A surface that mixes charged and greasy side chains poses a double problem for an antibody: the binder must cover the hydrocarbon without burying any charge that lacks a partner. The target here, a DUF1488 domain-containing protein from Parashewanella, offered such a surface, built mostly from helices and loops and rich in acidic residues. All structures and binding effects below were computed, and are presumably reasonable estimates, but none was measured.

Target sequence: MNQSVIFTDSLEFNTKQNTIKFTAQSMGVDIPCYISTKQLSALLNEKVEPEKAMEVAESFRFDIEEHFEEKIDAEEFDENGAVFY

Starting antibody Fv: VH: EVQLQESGPSLVKPSQTLSLTCSVTGDSIKIYAWSWIRKFPGNKLEYMGYINGNGKTNYHPSLKSRISITRDTSKNQYYLQLNSVTTEDTATYYCARGWLYYWGQGTSVTVSS VL: DIVLTQSPATLSVTPGDSVSLSCRASQSVNTRLHWYQQKSHESPRLLIKYASTLMSGIPSRFSGSGSGTDFTLSINSVETEDFGMYFCQQAQTLPLTFGGGTKLEIK

Here is the predicted structure of the unmutated complex.
Amino acid sequence: MNQSVIFTDSLEFNTKQNTIKFTAQSMGVDIPCYISTKQLSALLNEKVEPEKAMEVAESFRFDIEEHFEEKIDAEEFDENGAVFY
Amino acid sequence: EVQLQESGPSLVKPSQTLSLTCSVTGDSIKIYAWSWIRKFPGNKLEYMGYINGNGKTNYHPSLKSRISITRDTSKNQYYLQLNSVTTEDTATYYCARGWLYYWGQGTSVTVSS
Amino acid sequence: DIVLTQSPATLSVTPGDSVSLSCRASQSVNTRLHWYQQKSHESPRLLIKYASTLMSGIPSRFSGSGSGTDFTLSINSVETEDFGMYFCQQAQTLPLTFGGGTKLEIK
């Protein structure tokens, strides 16, 4: 079992950007990870309204976190150290 | 308001397939995770598995060889199939939305000759 | 699989007593530990999510604490409606697993 990346329980919705922030922890450093409602909609092949986005993201939490972990392991960070879905 | 209702036989014979339906109203099954859980006599709970809004499934490893969770989005229903049942599959079966935030009422299933 | 061990198996108390129910995980689940109440002939009801977040509509006499492997559900001044089964459930690692439960009963 790989335990180098652990996700916290916090999910935060940004209403201006329509994104959901997951927070990963690796080697004592927090890594912000973002998925948009548009990306959630594409994942489902179904439109996800902003007011449902947090619960939908929670329903897919294991899948979304696995994807972010793969990107973190592959060092796919942007210039600010963030990961995008 | 979301509501979940289990339906199916209350008695199944050993070696047969247990088939249950969860009927969902108040929300679409296309957008959340939808789970099956069972409670054995003696109050032991077991998470059996889920189907996501995009149709992806995940099953408890001990059940993987005989469980199937499917859905019919046109009927807003999802289903449990458990093959080759034994008396040890006697339990109350629940459907649930998300990570067990909303539960159905449960349906009692007895496996007996 | 992550094993959750709840203790004690049974708590016999008088209404008005304060109690603590323990859940211990076989490996770290961080704060992804939920608490459910189940009364006779009812479906389980989520009380606390993520170790300490009280669900809407749950009385404030319920609280949760802990992280890692050791978790506690506390009920301050038990009321008669609180008697029943209490389960912990981890959501860190698939498959999701439940503890064996603690029965809270009237003394």

Residues were numbered sequentially along each chain. In the starting model, the heavy-chain loops lay along the target's K52 to D63 stretch, while the light chain reached F7 to D9, and both chains met the target's F62. This design served as the initial baseline, and each variant was made from the baseline then current.

Heavy-chain N54→D with light-chain L94→I was predicted to be strongly unfavorable. The asparagine had rested against the target's F60, and the leucine against F62. The variant could not be placed with confidence, so its contacts were unknown. A new charge beside an aromatic ring was one possible cause, and the altered branching of isoleucine another.

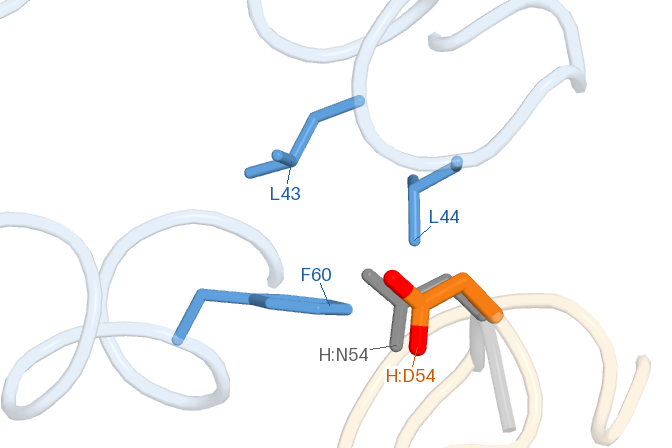
Heavy-chain N54→D, overlaid on the baseline pose near target L43, L44 and F60, with the old side chain gray, the new one orange and target residues blue. Each close-up shows one of several predicted models, with close polar atoms joined by dashes; the description keeps to bonds found in a majority of the models.

After heavy-chain G53→E and light-chain N30→K, predicted affinity was far lower. The original residues had only grazed the target, glycine at L44 and F60 and asparagine at I6 and F7. No reliable pose emerged. Both substitutions put charge beside nonpolar groups, which may have been costly.

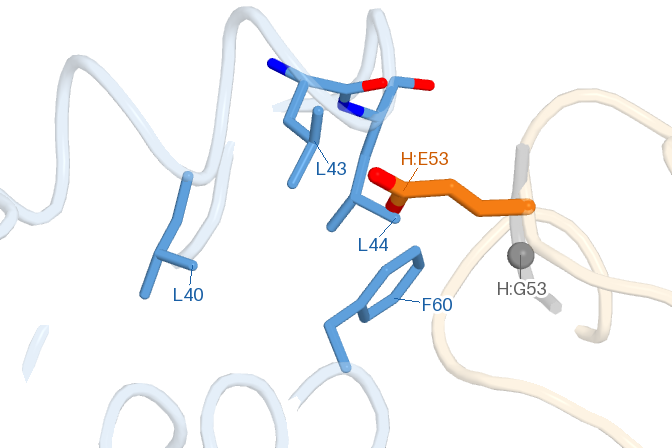
Heavy-chain G53→E, overlaid on the baseline pose near target L40, L43, L44 and F60.

Compared with the baseline, the binder carrying heavy-chain G53→R alone showed essentially no change in predicted affinity. It bound in a different pose, however, with the arginine lying against the target's V29 and G81 and hydrogen-bonding to the G81 backbone. The tie therefore did not show that arginine fitted the original site, and glycine was retained.

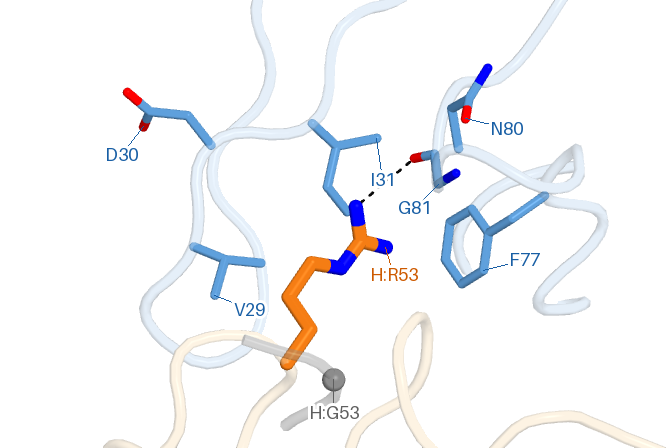
Heavy-chain G53→R near target V29 and G81, with the old binder overlaid on the new pose.

The heavy-chain pair G53→S and N54→S was predicted to be highly detrimental to binding. Both positions had faced the target's F60, and the variant had no dependable pose. Serine is small, but it could have restricted the backbone, since glycine and asparagine adopt turn conformations that other residues find difficult.

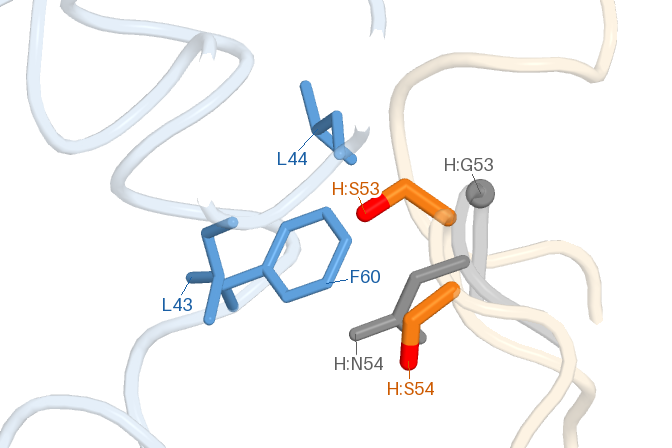
Heavy-chain G53→S and N54→S, overlaid on the baseline pose near target L43, L44 and F60.

The computed verdict on heavy-chain N54→S with Y101→H was greatly reduced binding. The tyrosine had hydrogen-bonded to the target's E58, which a shorter histidine might not reach. Again the placement was uncertain. Suspicion also fell on heavy-chain N54, although it was never substituted alone.

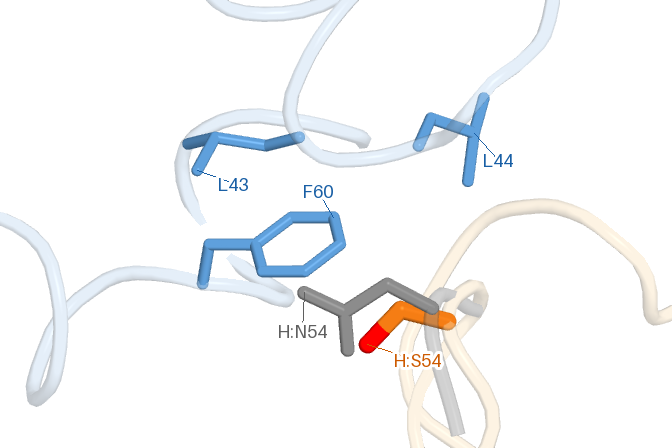
Heavy-chain N54→S near target L43, L44 and F60.

Heavy-chain D27→G and I31→L, combined with light-chain Y50→D and L94→F, were strongly unfavorable in the prediction. Glycine could not maintain the salt bridge to the target's K52, and aspartate brought negative charge where tyrosine had touched the target's D9. With four substitutions and no trustworthy pose, the cause could not be singled out.

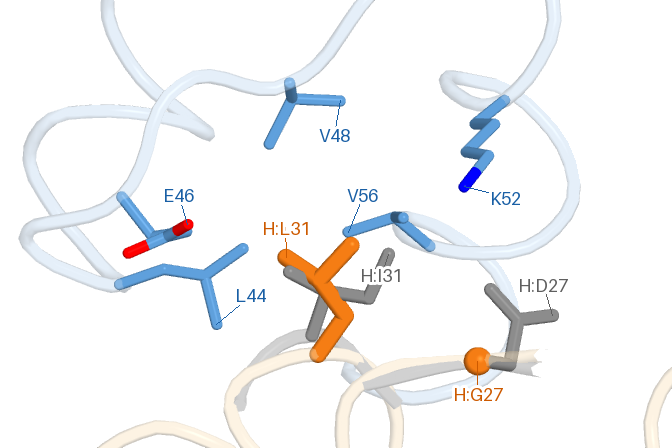
Heavy-chain D27→G and I31→L, overlaid on the baseline pose near target L44, E46 and K52.

After heavy-chain I31→E and light-chain Q92→M, modelled affinity was much lower. The isoleucine had lain against the target's L44 and E46, whereas the glutamine had scarcely reached I6 and F62. The new arrangement was unresolved, but a glutamate would plausibly have suited neither the leucine nor the like charge of E46.

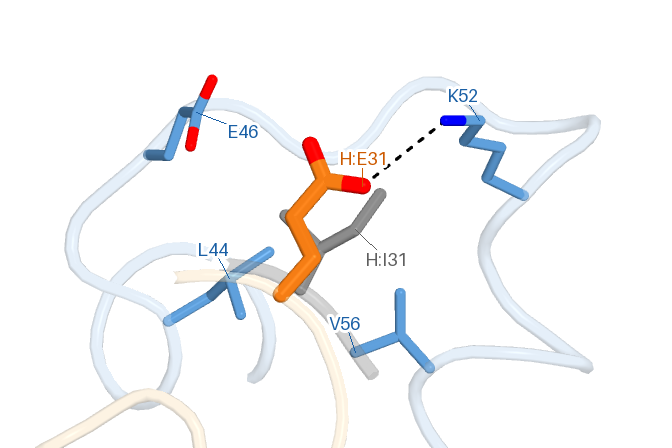
Heavy-chain I31→E near target L44, E46, K52 and V56.

Relative to the baseline, heavy-chain R97→Y gave a gain in predicted affinity. The arginine's salt bridge with the target's E55 disappeared, and tyrosine made no lasting contact. Elsewhere, heavy-chain K30 formed a salt bridge with the target's E46 and heavy-chain N54 met L44, while heavy-chain A33 lost its backbone hydrogen bond to S59. These exchanges did not clearly explain the gain. The variant became the baseline.

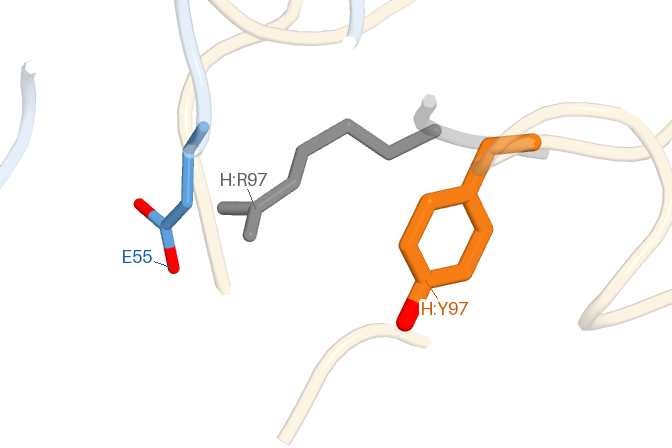
Heavy-chain R97→Y near target E55.

Heavy-chain N52→L with light-chain N30→F was judged likely to benefit binding. Leucine gave up the asparagine's hydrogen bonds to the target's S59 backbone and D63, but stayed against F60. Phenylalanine settled on the target's I6, which asparagine had only brushed. Matching nonpolar side chains to nonpolar partners may have outweighed the lost bonds, and both substitutions were carried forward.

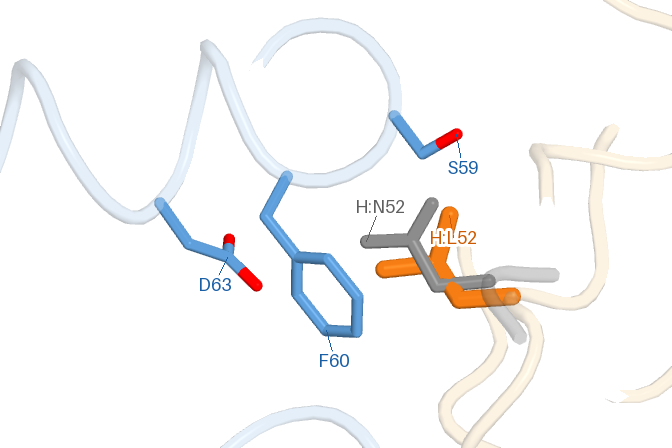
Heavy-chain N52→L near target S59, F60 and D63.

The predicted verdict on light-chain F30→R with Q92→M was reduced binding. Arginine still lay on the target's I6, and methionine, like glutamine, hardly reached F62. The contacts offered little explanation, although a charged group is generally a poorer neighbor for isoleucine than a phenyl ring.

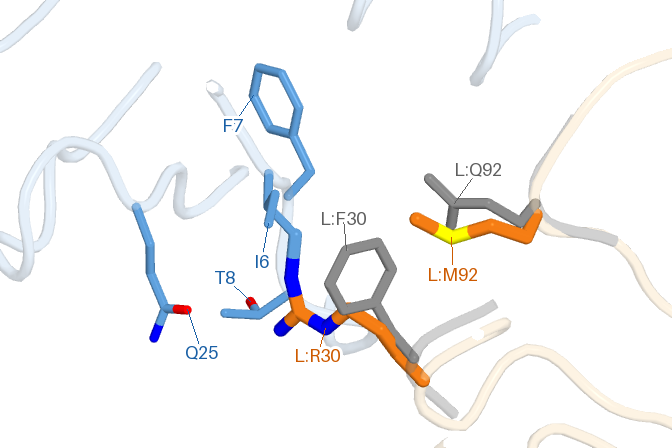
Light-chain F30→R and Q92→M near target I6, F7, T8 and Q25.

Heavy-chain A33→V with light-chain Q92→R was predicted to be favorable. Valine, like alanine, only skimmed the target's S59. Arginine added a faint contact with the target's V5, and light-chain Y50 lost a hydrogen bond to R61. Extra positive charge may have suited the acidic target, but no new salt bridge appeared. The pair entered the baseline together.

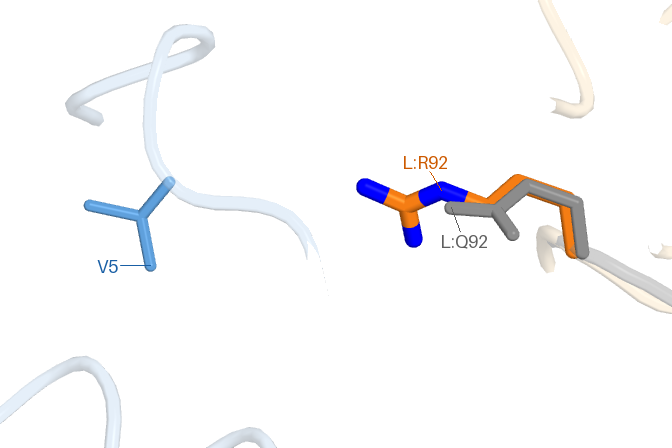
Light-chain Q92→R near target V5.

After heavy-chain Y32→F, predicted affinity was about the same. Removing the hydroxyl eliminated hydrogen bonds to the target's K52 and E55, but the ring now packed against K52, E55 and V56. Heavy-chain V33 gained a backbone hydrogen bond to the target's S59, while heavy-chain K30 lost its salt bridge. Gains and losses apparently balanced, and the baseline kept tyrosine.

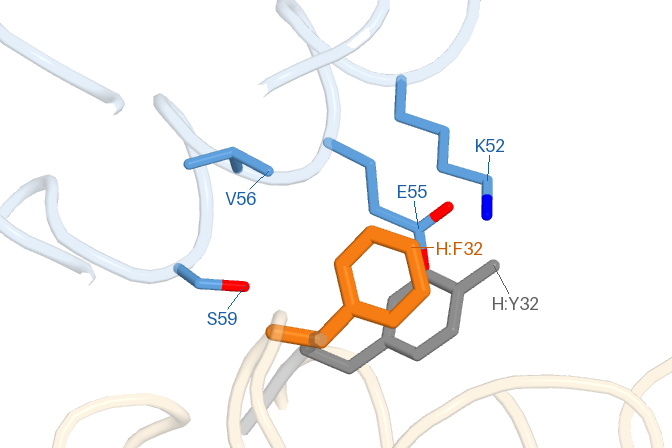
Heavy-chain Y32→F near target K52, E55, V56 and S59.

Against the baseline, the binder carrying heavy-chain W99→L and light-chain F30→G, R92→Q and L96→F showed a large loss of predicted affinity. Tryptophan had covered the target's E58, S59 and F62 and hydrogen-bonded to the E58 backbone. Leucine, smaller and lacking a side-chain donor, just reached S59. Glycine lost the contact with the target's I6, and the pose shifted. The new phenylalanine did meet F62, but apparently could not compensate.

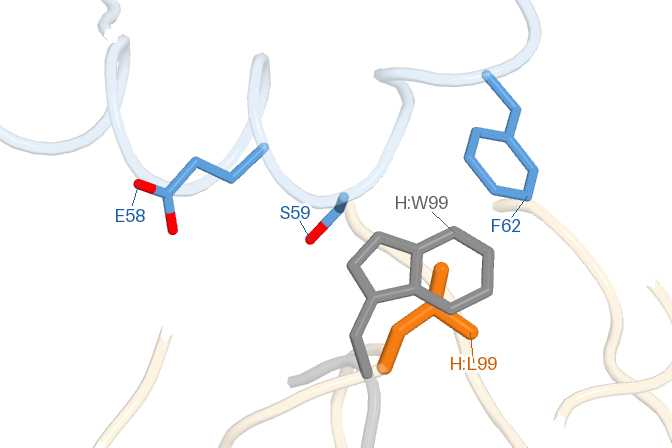
Heavy-chain W99→L near target E58, S59 and F62.

Heavy-chain Y32→F and Y97→R, together with light-chain V29→I and Y50→G, were predicted to be beneficial. Arginine restored the salt bridge with the target's E55, and phenylalanine again spread across K52, E55 and V56. Light-chain position 29 stayed clear of the target. Glycine surrendered the tyrosine's packing on the target's D9 and hydrogen bond to E58, while light-chain F30 extended to T8. All four passed into the baseline. Since Y32→F alone had been neutral and arginine had earlier been replaced with a predicted gain, the benefit may have depended on the combination.

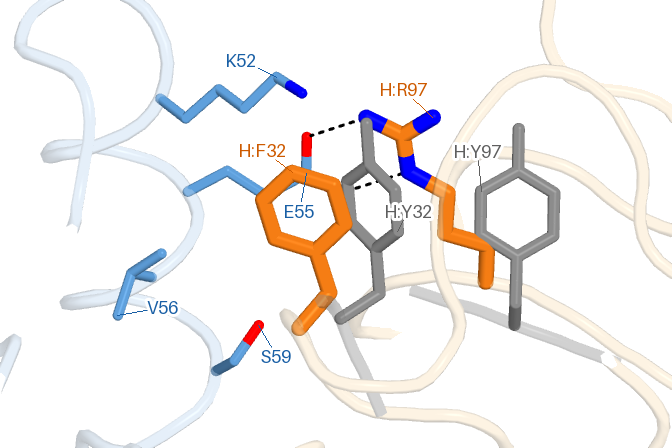
Heavy-chain Y32→F and Y97→R near target K52, E55, V56 and S59.

The modelled verdict on heavy-chain V33→I was sharply reduced binding. Isoleucine preserved both the packing and the backbone hydrogen bond to the target's S59, but heavy-chain W99 lost its own packing and hydrogen bond there. One additional methylene group probably crowded the tryptophan away from the serine.

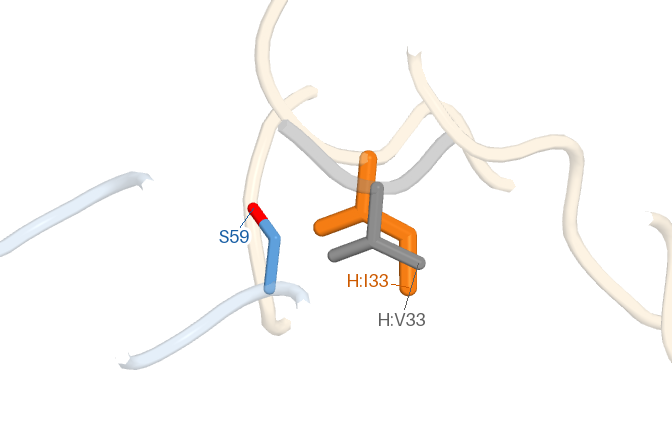
Heavy-chain V33→I near target S59.

Light-chain F30→S had no appreciable predicted effect. Phenylalanine had covered the target's I6, F7, T8 and Q25, all of which serine touched only lightly. Light-chain T31 and R32 perhaps compensated, the former bonding to the target's D9 backbone and the latter packing on T8 and R61. The ring thus seemed dispensable in this background, though it remained in the baseline.

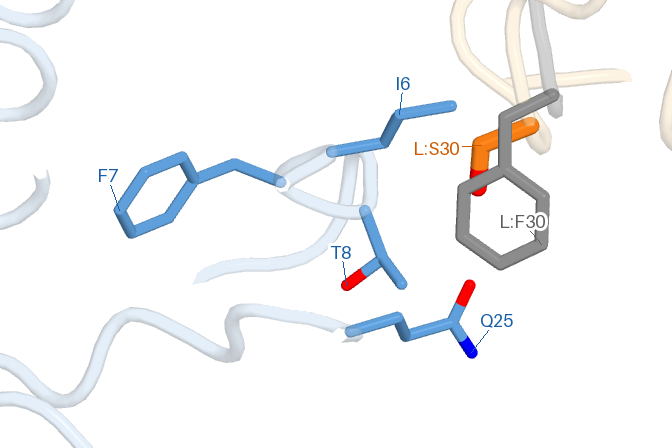
Light-chain F30→S near target I6, F7, T8 and Q25.

After heavy-chain D27→S and R97→K with light-chain A91→P and L94→V, computed affinity was far lower. Lysine kept the salt bridge to the target's E55 and valine still met F62, but serine lost the bridge to K52. Heavy-chain F32 also came away from the target's K52 and V56. A loosened first heavy-chain loop was one possible cause, and backbone strain from the proline another.

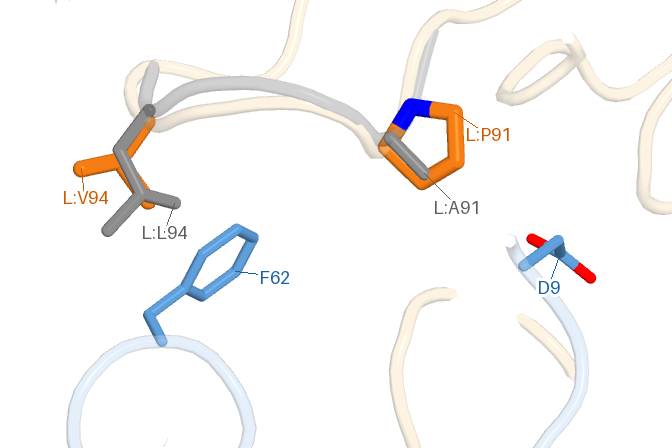
Light-chain A91→P and L94→V near target D9 and F62.

In comparison with the baseline, heavy-chain L52→P with light-chain T31→I, R32→Y and L94→F produced a large loss of predicted affinity. The arginine had bonded to the target's F7 backbone and paired with E65, and tyrosine could not supply that charge. Proline may also have distorted the loop over the target's F60. No credible pose was available to distinguish these explanations.

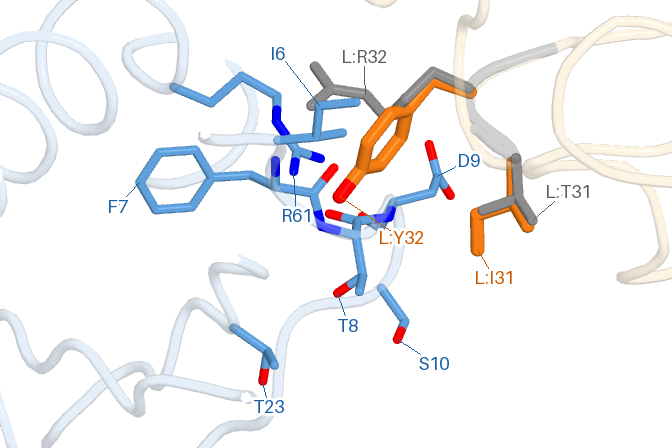
Light-chain T31→I and R32→Y, overlaid on the baseline pose near target F7, T8, D9 and R61.

The best design was therefore the baseline carrying heavy-chain Y32→F, A33→V and N52→L and light-chain V29→I, N30→F, Y50→G and Q92→R, with heavy-chain R97 restored. It was predicted to bind far better than the starting design, through a confidently modelled interface.

Final antibody Fv: VH: EVQLQESGPSLVKPSQTLSLTCSVTGDSIKIFVWSWIRKFPGNKLEYMGYILGNGKTNYHPSLKSRISITRDTSKNQYYLQLNSVTTEDTATYYCARGWLYYWGQGTSVTVSS VL: DIVLTQSPATLSVTPGDSVSLSCRASQSIFTRLHWYQQKSHESPRLLIKGASTLMSGIPSRFSGSGSGTDFTLSINSVETEDFGMYFCQQARTLPLTFGGGTKLEIK

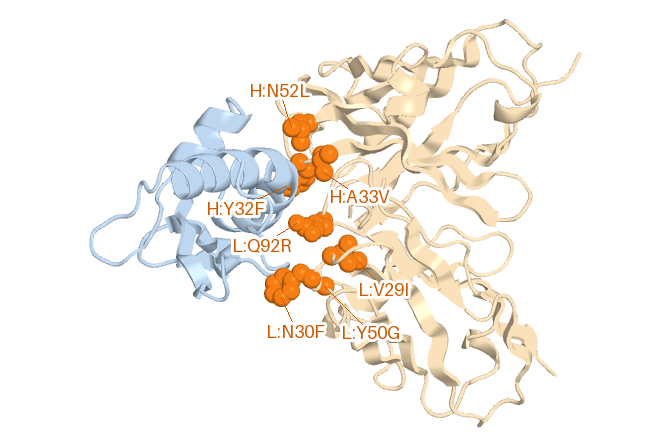
The final complex, with the target pale blue, the binder pale orange and side chains that differ from the start shown as orange spheres.

Taken together, the predictions favored close, largely nonpolar packing around the target's S59, F60 and F62. Heavy-chain W99 supplied both a broad ring and a hydrogen-bond donor, and worked beside valine at position 33 but not isoleucine. Heavy-chain L52 and N54 covered F60, and light-chain L94 and L96 met F62. Heavy-chain I31 lay on the target's L44, and either phenylalanine or tyrosine served at heavy-chain 32. Light-chain 30, over the target's I6, accepted phenylalanine or serine.

Around this center, the favored design matched charges: heavy-chain D27 with the target's K52, heavy-chain K30 with E46, heavy-chain K56 with D63, light-chain R32 with E65, and light-chain K49 with D9 and E58. Heavy-chain R97 paired with E55, although that bridge was not always needed. The clearest thing to avoid was extra bulk at heavy-chain 33. More tentatively, because the evidence came from combined substitutions, the predictions argued against acidic residues facing the target's L44 and F60, new prolines in the binding loops, and replacing heavy-chain D27, N54 or W99 or light-chain R32 or L94.